The starting design is a 70-residue minibinder, three helices and a short strand, that sits along the edge of a β-sheet in an IS200/IS605 family transposase.

Target sequence: MPNANLHKQTSVTHLRYHFVFCPKRRRKVLVNGVADRLKVLLGEKCAALGWEIVALEVMPDHVHLFISTGPDVSPSQVMHALKGYTSRILRQEYPSLNTLPSLWTRSFWASTAGNVSAEVIQKYIAEQKTRD

Starting binder: QLTLNEILMKALYKVIMYLFDNYDLDKSDEDGIYFIDEGDKAMVLVSYIQGKSIEDIAKELLERVLRRKQ

Folding the sequences together gives this model.
């Protein structure tokens, strides 16, 4: 169903986030079938929510995710949706994961994806010079 | 030759992994959200180019993030 006015909806159409998050206790559980399944589940949930995975790296003990979302989506909303969905399904399909109190840590690192502006860099450098 | 953004992402990766390895981030009283703002990115980028250790950069990053949470 085409929407002729979609490109006129807003001047800001998406936000890009970079996330790093880990299994509980930083256990090396994201291997083999678990890793392959995790990638599929992340893709499915993002597609259902209209989010685009820009890049995804799954390491045995952490996930590195670059994602494009709508303008009103917070880091907390992204992590809540993705951690909840993947934890529920992976623990069902891989019972050995149930030895952990939860699949994922509560904590995560996030930032907006993008270059740091020259103005912000210059301000930081100027603040350092006042300390000499 | 790497771009400034590529250098930043390389540095951030090393710093974040250092923090996961050396700090119990889940035992914080905070909401568990460690958000890196533009000023933090500038600090990490400049410090990394200046040759500061990953440990020193990581300590400063964590201090900056925790200060904003209060």
């Amino acid at each position: 169903m085409p929407n002729a006015n979609l490109h006129k909806q807003t001047s800001v159409t998406h936000l890009r986030y970079h996330f790093v998050f880990c299994p509980k206790r930083r256990r090396k559980v994201l291997v083999n079938g678990v890793a392959d399944r995790l990638k599929v589940l992340l893709g499915e949930k993002c597609a259902a929510l209209g989010w685009e995975i820009v890049a995804l790296e799954v390491m045995p003990d952490h996930v590195h995710l670059f994602i494009s979302t709508g303008p009103d989506v917070s880091p907390s909303q992204v992590m809540h949706a993705l951690k909840g969905y993947t934890s529920r399904i992976l623990r069902q399909e891989y019972p050995s994961l149930n030895t952990l109190p939860s699949l994922w840590t509560r904590s995560f690192w996030a930032s907006t994806a993008g270059n740091v502006s020259a103005e912000v860099i210059q301000k930081y450098i100027a603040e350092q010079k006042t300390r000499d | 030759q790497l771009t400034l953004n590529e250098i930043l992402m390389k540095a951030l990766y090393k710093v974040i992994m250092y923090l996961f390895d050396n700090y119990d981030l889940d035992k914080s009283d905070e909401d568990g959200i460690y958000f890196i703002d533009e000023g933090d990115k500038a600090m990490v980028l400049v410090s990394y180019i200046q040759g500061k250790s990953i440990e020193d950069i990581a300590k400063e990053l964590l201090e900056r993030v925790l200060r904003r949470k209060q």

The binder's strand extends that sheet, pairing with the backbone of target F108 and A110. Its first helix lies across target V20, W109 and H62, and the following loop runs past target R106 and S107. The second helix meets the target helix bearing V120 and Y124, while the third reaches back to target W109. Every structure and outcome here is computed, and none is measured. Each variant is built on the best design so far, the baseline.

Consider Y13H, which is predicted to improve binding. In the first helix, the tyrosine touches and hydrogen-bonds to target H62. The smaller histidine rests against both target H62 and H64 and moves its hydrogen bond to H64, which may suit this polar patch better. The edit joins the baseline.

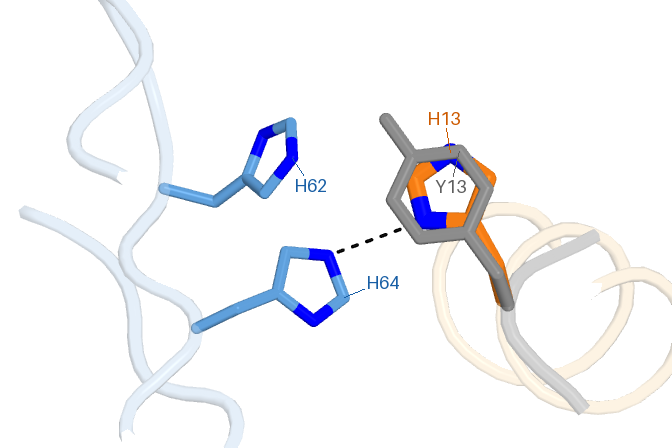
Y13H beside target H62 and H64, with the old side chain gray, the new one orange and target residues blue. In every panel, a dashed line is a polar contact in that particular model; the text follows the consensus of the predictions, so the two can differ.

Carrying D21E+D26Q+Y34T, the binder is greatly impaired in predicted binding. E21 preserves the salt bridge to target R26, but Q26 gives up the loop aspartate's salt bridge to target K24 and its hydrogen bonds to R106 and S107. T34 keeps the strand paired while shedding packing against target S107 and F108. Either loss could be responsible.

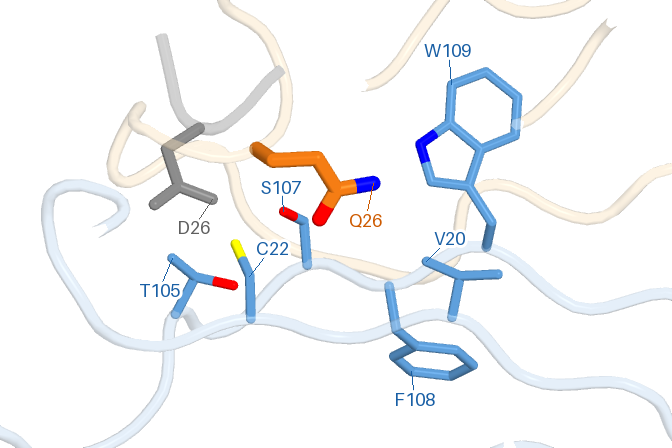
D26Q near target T105, S107 and W109, with the old binder superimposed on the new pose.

Versus the baseline, F20L+D21F+E38D is expected to be the weaker binder. L20 trades the ring's contacts with target C22 and W109 for H62, and F21 touches target R26 but cannot pair with its charge. In the second helix, the shorter D38 only grazes target V120. The cost may be shared among them.

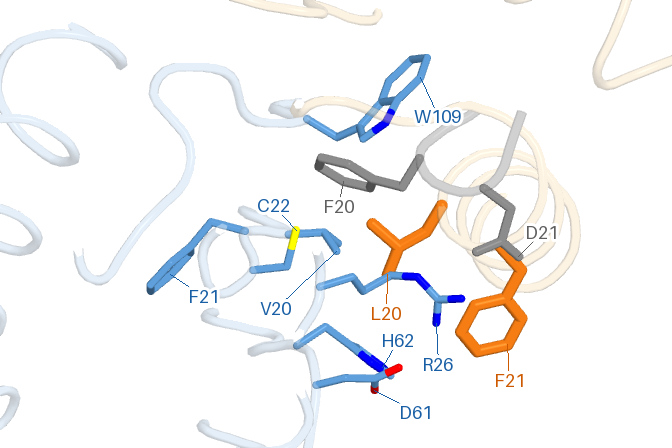
F20L and D21F among target C22, R26, H62 and W109.

Consider M17L+G32T+A42W, which greatly worsens modelled binding. No reliable pose emerges, so the new contacts are unknown. In the baseline, M17 lies against target R26 and H62, G32 bonds to the backbone of target F108, and A42 nestles among target V120, I121 and Y124. Tryptophan might crowd that space, or threonine strain the loop.

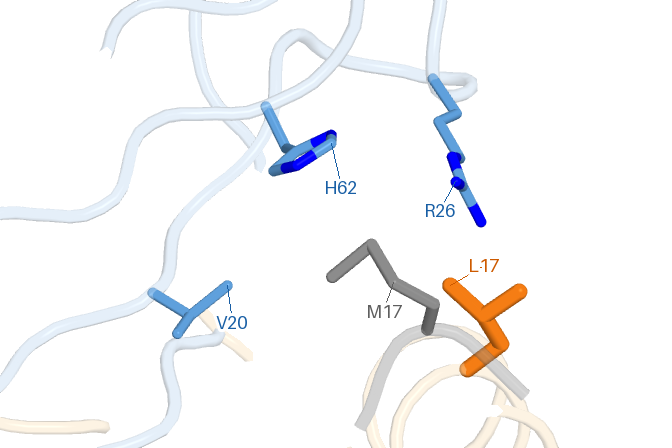
M17L near target V20, R26 and H62, with the variant placed on the earlier design's pose.

With I16T+E30D+Y34W, predicted binding falls far below the baseline. The smaller, more polar T16 lets go of target V20 and W109, and D30 loses the backbone hydrogen bond to target R106. W34 maintains strand pairing but leaves target S107, as does binder D26. Both the hydrophobic patch and the loop seem to suffer.

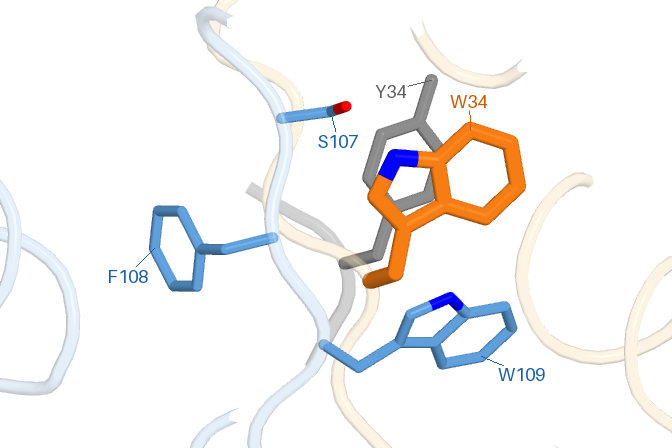
Y34W beside target S107, F108 and W109.

Against the baseline, M17Q+D31E+E60D is predicted to be much the weaker binder. Q17 replaces methionine's packing on target R26 and H62 with a hydrogen bond to H62. E31 meets target F108 instead of bonding to R106, and D60 drops a marginal contact with target Y124. Binder D26 also loosens on target R106, so the new contacts apparently do not repay the old.

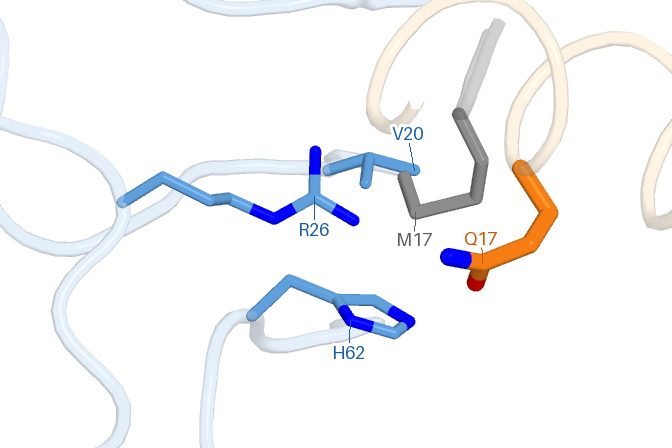
M17Q with target V20, R26 and H62.

Consider L61K, which sharply worsens computed binding. The third-helix leucine rests on target W109, whereas lysine finds no lasting partner, and binder H13 also loses target H64. This single edit suggests that a charge is poorly tolerated in the nonpolar cluster around the tryptophan, perhaps because it also disturbs the binder's core.

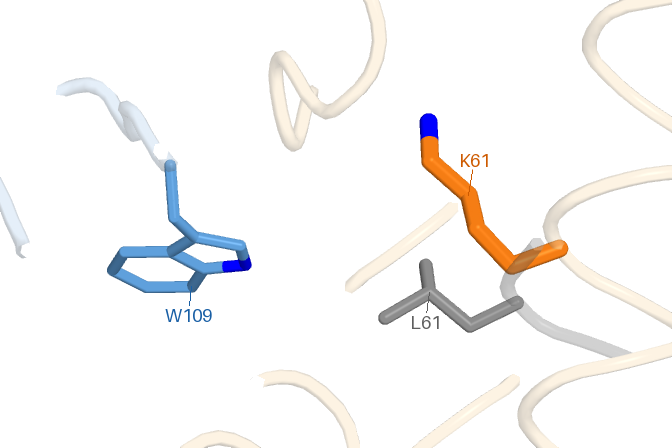
L61K beside target W109.

Carrying I16M+L25Y+L61F, the binder is expected to bind far less well than the baseline. All three new side chains still touch target W109, Y25 adds a hydrogen bond to it, and M16 retains target V20. These local contacts do not explain the result. Added bulk may shift the first helix, since binder M9 loses target H18 and binder H13 loses target H64.

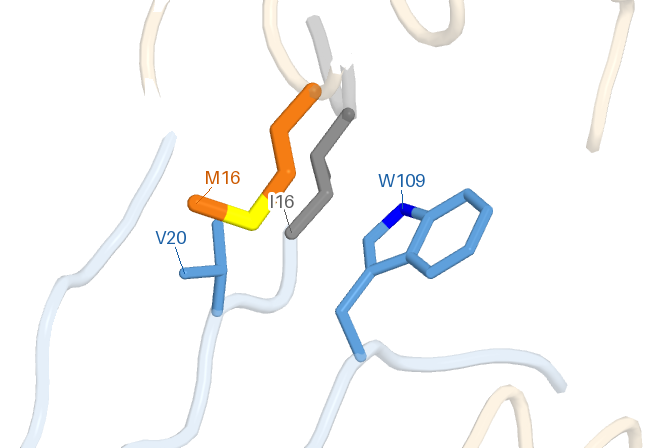
I16M against target V20 and W109.

Versus the baseline, M17F+F20M+D31N is modelled as a far weaker binder. F17 keeps target H62 but releases R26, while M20 moves from target C22 and W109 to V20, R26 and H62. N31 no longer hydrogen-bonds to target R106. Swapping the ring and the methionine preserves the helix's composition, but apparently not its fit.

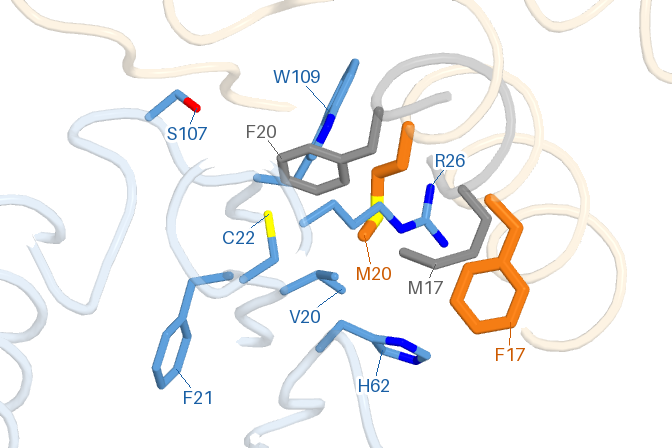
F20M and M17F among target V20, C22, R26, H62 and W109.

Consider E30P+F35W+K52R, which improves predicted binding. On the strand, W35 keeps the phenylalanine's contacts with target P75, A110 and S111, and its larger ring also reaches Y17 and T112. P30 retains the backbone bond to target R106 and may stiffen the loop, where binder L25 and D26 gain backbone bonds to target S107. R52 merely brushes target Y124. The credit cannot be assigned, and all three edits enter the baseline.

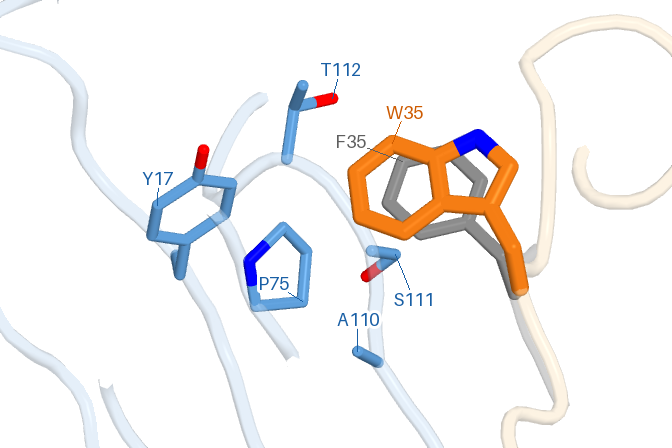
F35W among target Y17, P75, A110, S111 and T112.

Bearing E38F+E60S+R64K, the binder is severely impaired in computed binding relative to this new baseline. It cannot be placed on the target with confidence. E38 had hydrogen-bonded to target T112 and touched V120, whereas binder E60 and R64 were peripheral. A bulky ring in place of that hydrogen-bonding side chain is a plausible but unproven cause.

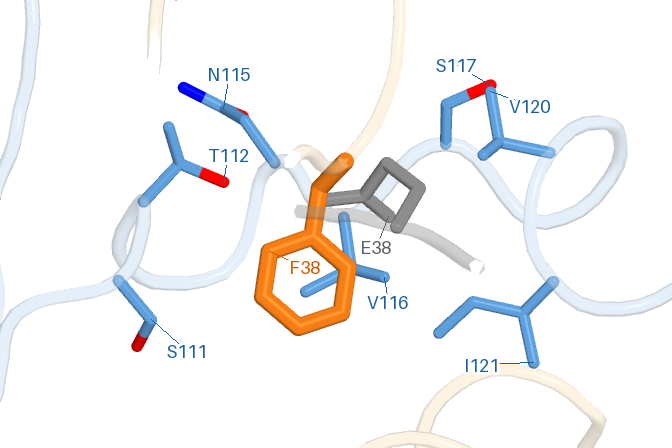
E38F near target T112, V116 and V120.

Compared with the baseline, I36V+L62R+V65T is expected to bind much more weakly. V36 stays paired with target A110 and in contact with W109, but stops packing against S111. R62 and T65 lose their faint contacts with target W109, and binder L25 leaves it too. Polar groups here may unsettle the core that supports the interface.

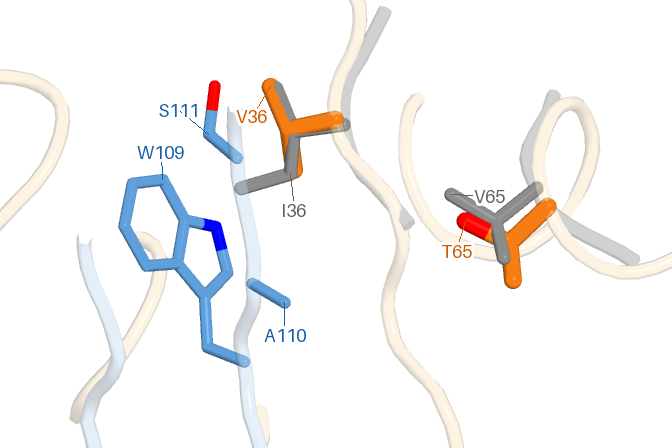
I36V and V65T near target W109, A110 and S111.

Consider G39E, which leaves predicted binding about the same. The second-helix glycine skims target V120, and glutamate adds only a glancing approach to target K123. Next door, binder E38 exchanges its hydrogen bond to target T112 for packing on V116. Little seems gained overall, and the baseline stays.

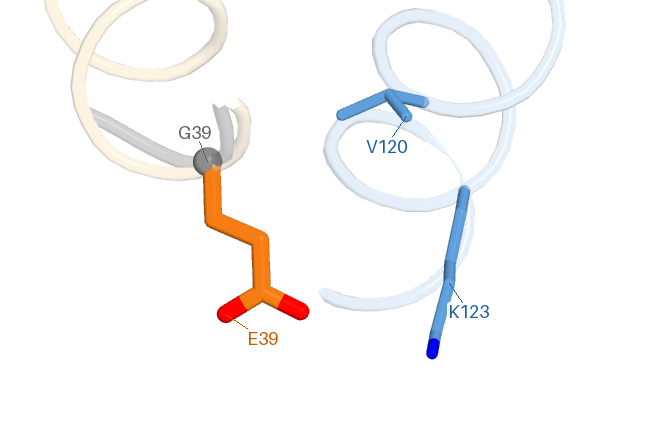
G39E beside target V120 and K123.

Carrying N5Y+Y34I+I36F, the binder falls well short of the baseline, with a large loss in modelled binding. Y5 touches target G114 and N115 but forfeits the hydrogen bond to N115. The strand stays paired, with I34 losing target S107 and F36 adding packing on target A110. Binder E38 and K41 lose hydrogen bonds to target T112 and binder A42 leaves target Y124, suggesting a displaced second helix.

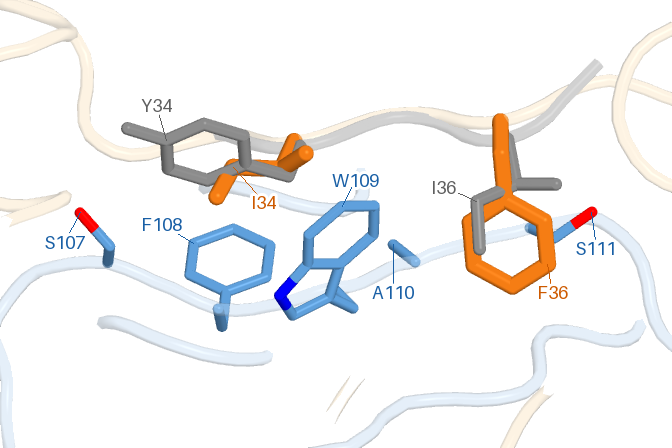
Y34I and I36F along target S107 through S111.

Versus the baseline, I16N is predicted to be the weaker binder. Asparagine still touches target W109 but loses V20, and binder L25 and D26 lose their backbone bonds to target S107. As the earlier threonine also suggested, spanning target V20 and W109 seems to take a substantial nonpolar side chain.

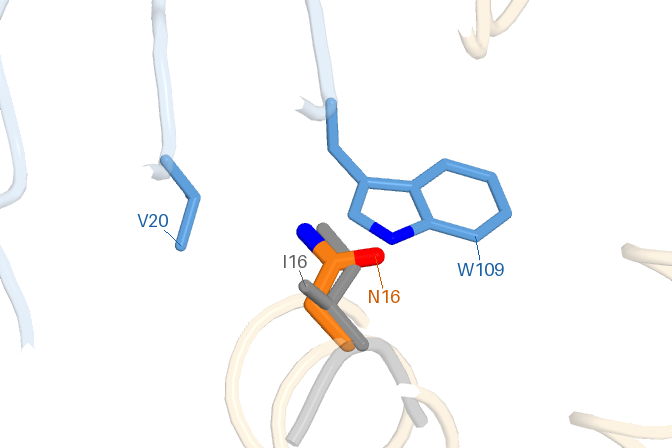
I16N with target V20 and W109.

Consider S28L+I33L+G39E, which improves computed binding. Position 28 has no stable target contact before or after, and L33 lies on target F108 as isoleucine did. This time E39 forms a salt bridge with target K123. Since G39E alone was neutral, the gain presumably involves one or both leucines, though their contacts do not show how. All three edits are carried forward.

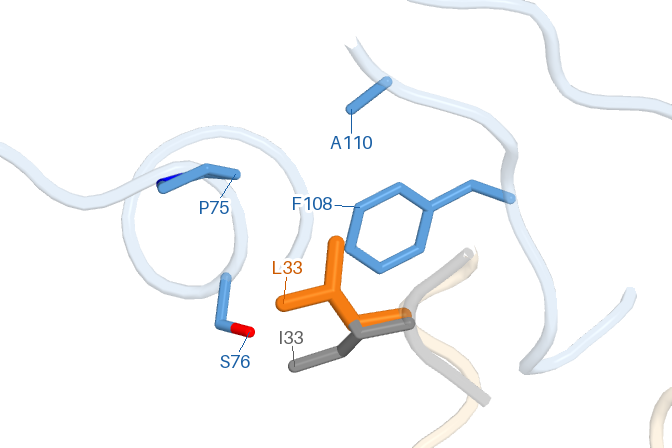
I33L near target P75, S76, F108 and A110.

With M17D+F20Y+Q50E, the binder is greatly impaired in predicted binding. D17 gains a salt bridge to target R26 but loses H62, Y20 keeps target C22 and W109, and E50 loses the glutamine's hydrogen bond to target Q128. The binder loop also sheds backbone bonds to target S107. Partly burying a carboxylate and a hydroxyl may add to the cost.

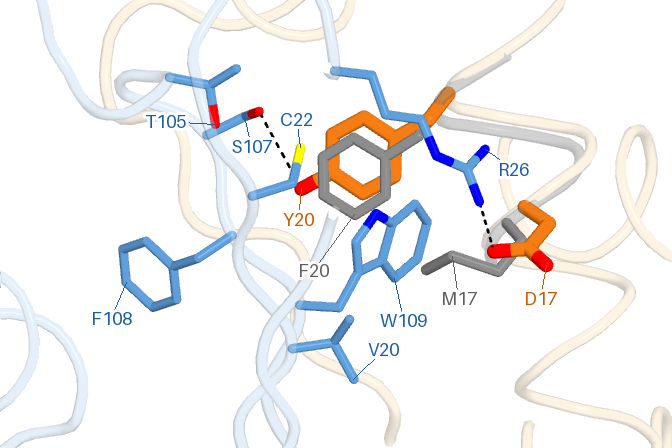
F20Y and M17D among target V20, C22, R26 and W109.

Against the baseline, D31E+E38D+E39K is expected to bind about equally well, and it is not kept. Position 31 remains at the fringe of target R106, and D38 loses the hydrogen bond to target T112. K39 replaces the salt bridge to target K123 with neighbouring positive charges. That this is tolerated suggests neither polar interaction is decisive.

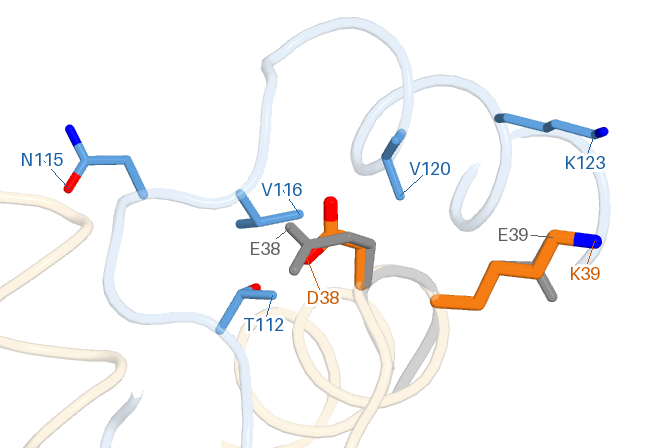
E38D and E39K near target T112, V116, V120 and K123.

Consider L8M+F20A+L61A, which worsens modelled binding. M8 loses a slight contact with target V116. A20 is too short to reach target C22 and W109, and A61 also leaves W109. Uncovering the target tryptophan is a likely cause, together with the loop's lost backbone bonds to target S107.

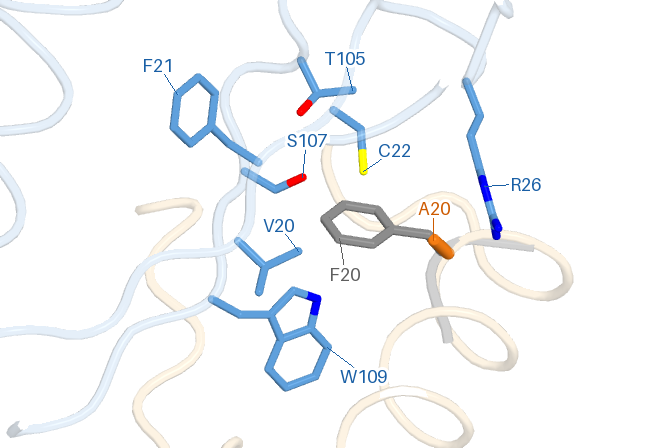
F20A near target C22, R26 and W109.

The best design overall carries Y13H+S28L+E30P+I33L+F35W+G39E+K52R. Its interface is confidently modelled, and it is predicted to bind far better than the start.

Final binder: QLTLNEILMKALHKVIMYLFDNYDLDKLDPDGLYWIDEEDKAMVLVSYIQGRSIEDIAKELLERVLRRKQ

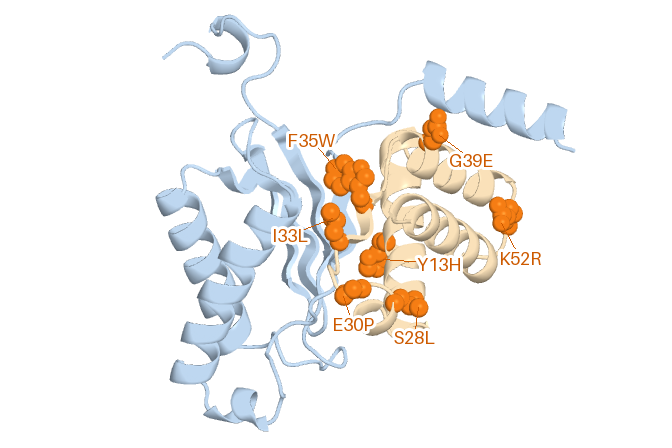
The final complex, with the target pale blue, the binder pale orange and side chains that differ from the start as orange spheres.

The predictions favor, above all, a closely fitted nonpolar cradle for target W109, built from binder I16, L19, F20, L25, Y34, I36 and L61. The evidence is cleanest at 16 and 61, where single polar or charged edits lower predicted binding. Variants that enlarge or shrink several of these side chains also fare badly, so shape appears to matter too.

They also favor a strand paired with target F108 and A110, with a broad aromatic at binder 35 reaching target Y17 and P75, although that tryptophan's benefit is never isolated. Among polar contacts, they favor histidine at binder 13 beside target H62 and H64, and a loop whose D26 holds target K24, R106 and S107. Methionine at binder 17 and alanine at 42 look worth keeping, on the evidence of combined edits, while the charge at 39 seems negotiable. The changes to avoid are those that put polarity into the cradle, crowd or hollow it, or pull the loop away from target R106 and S107.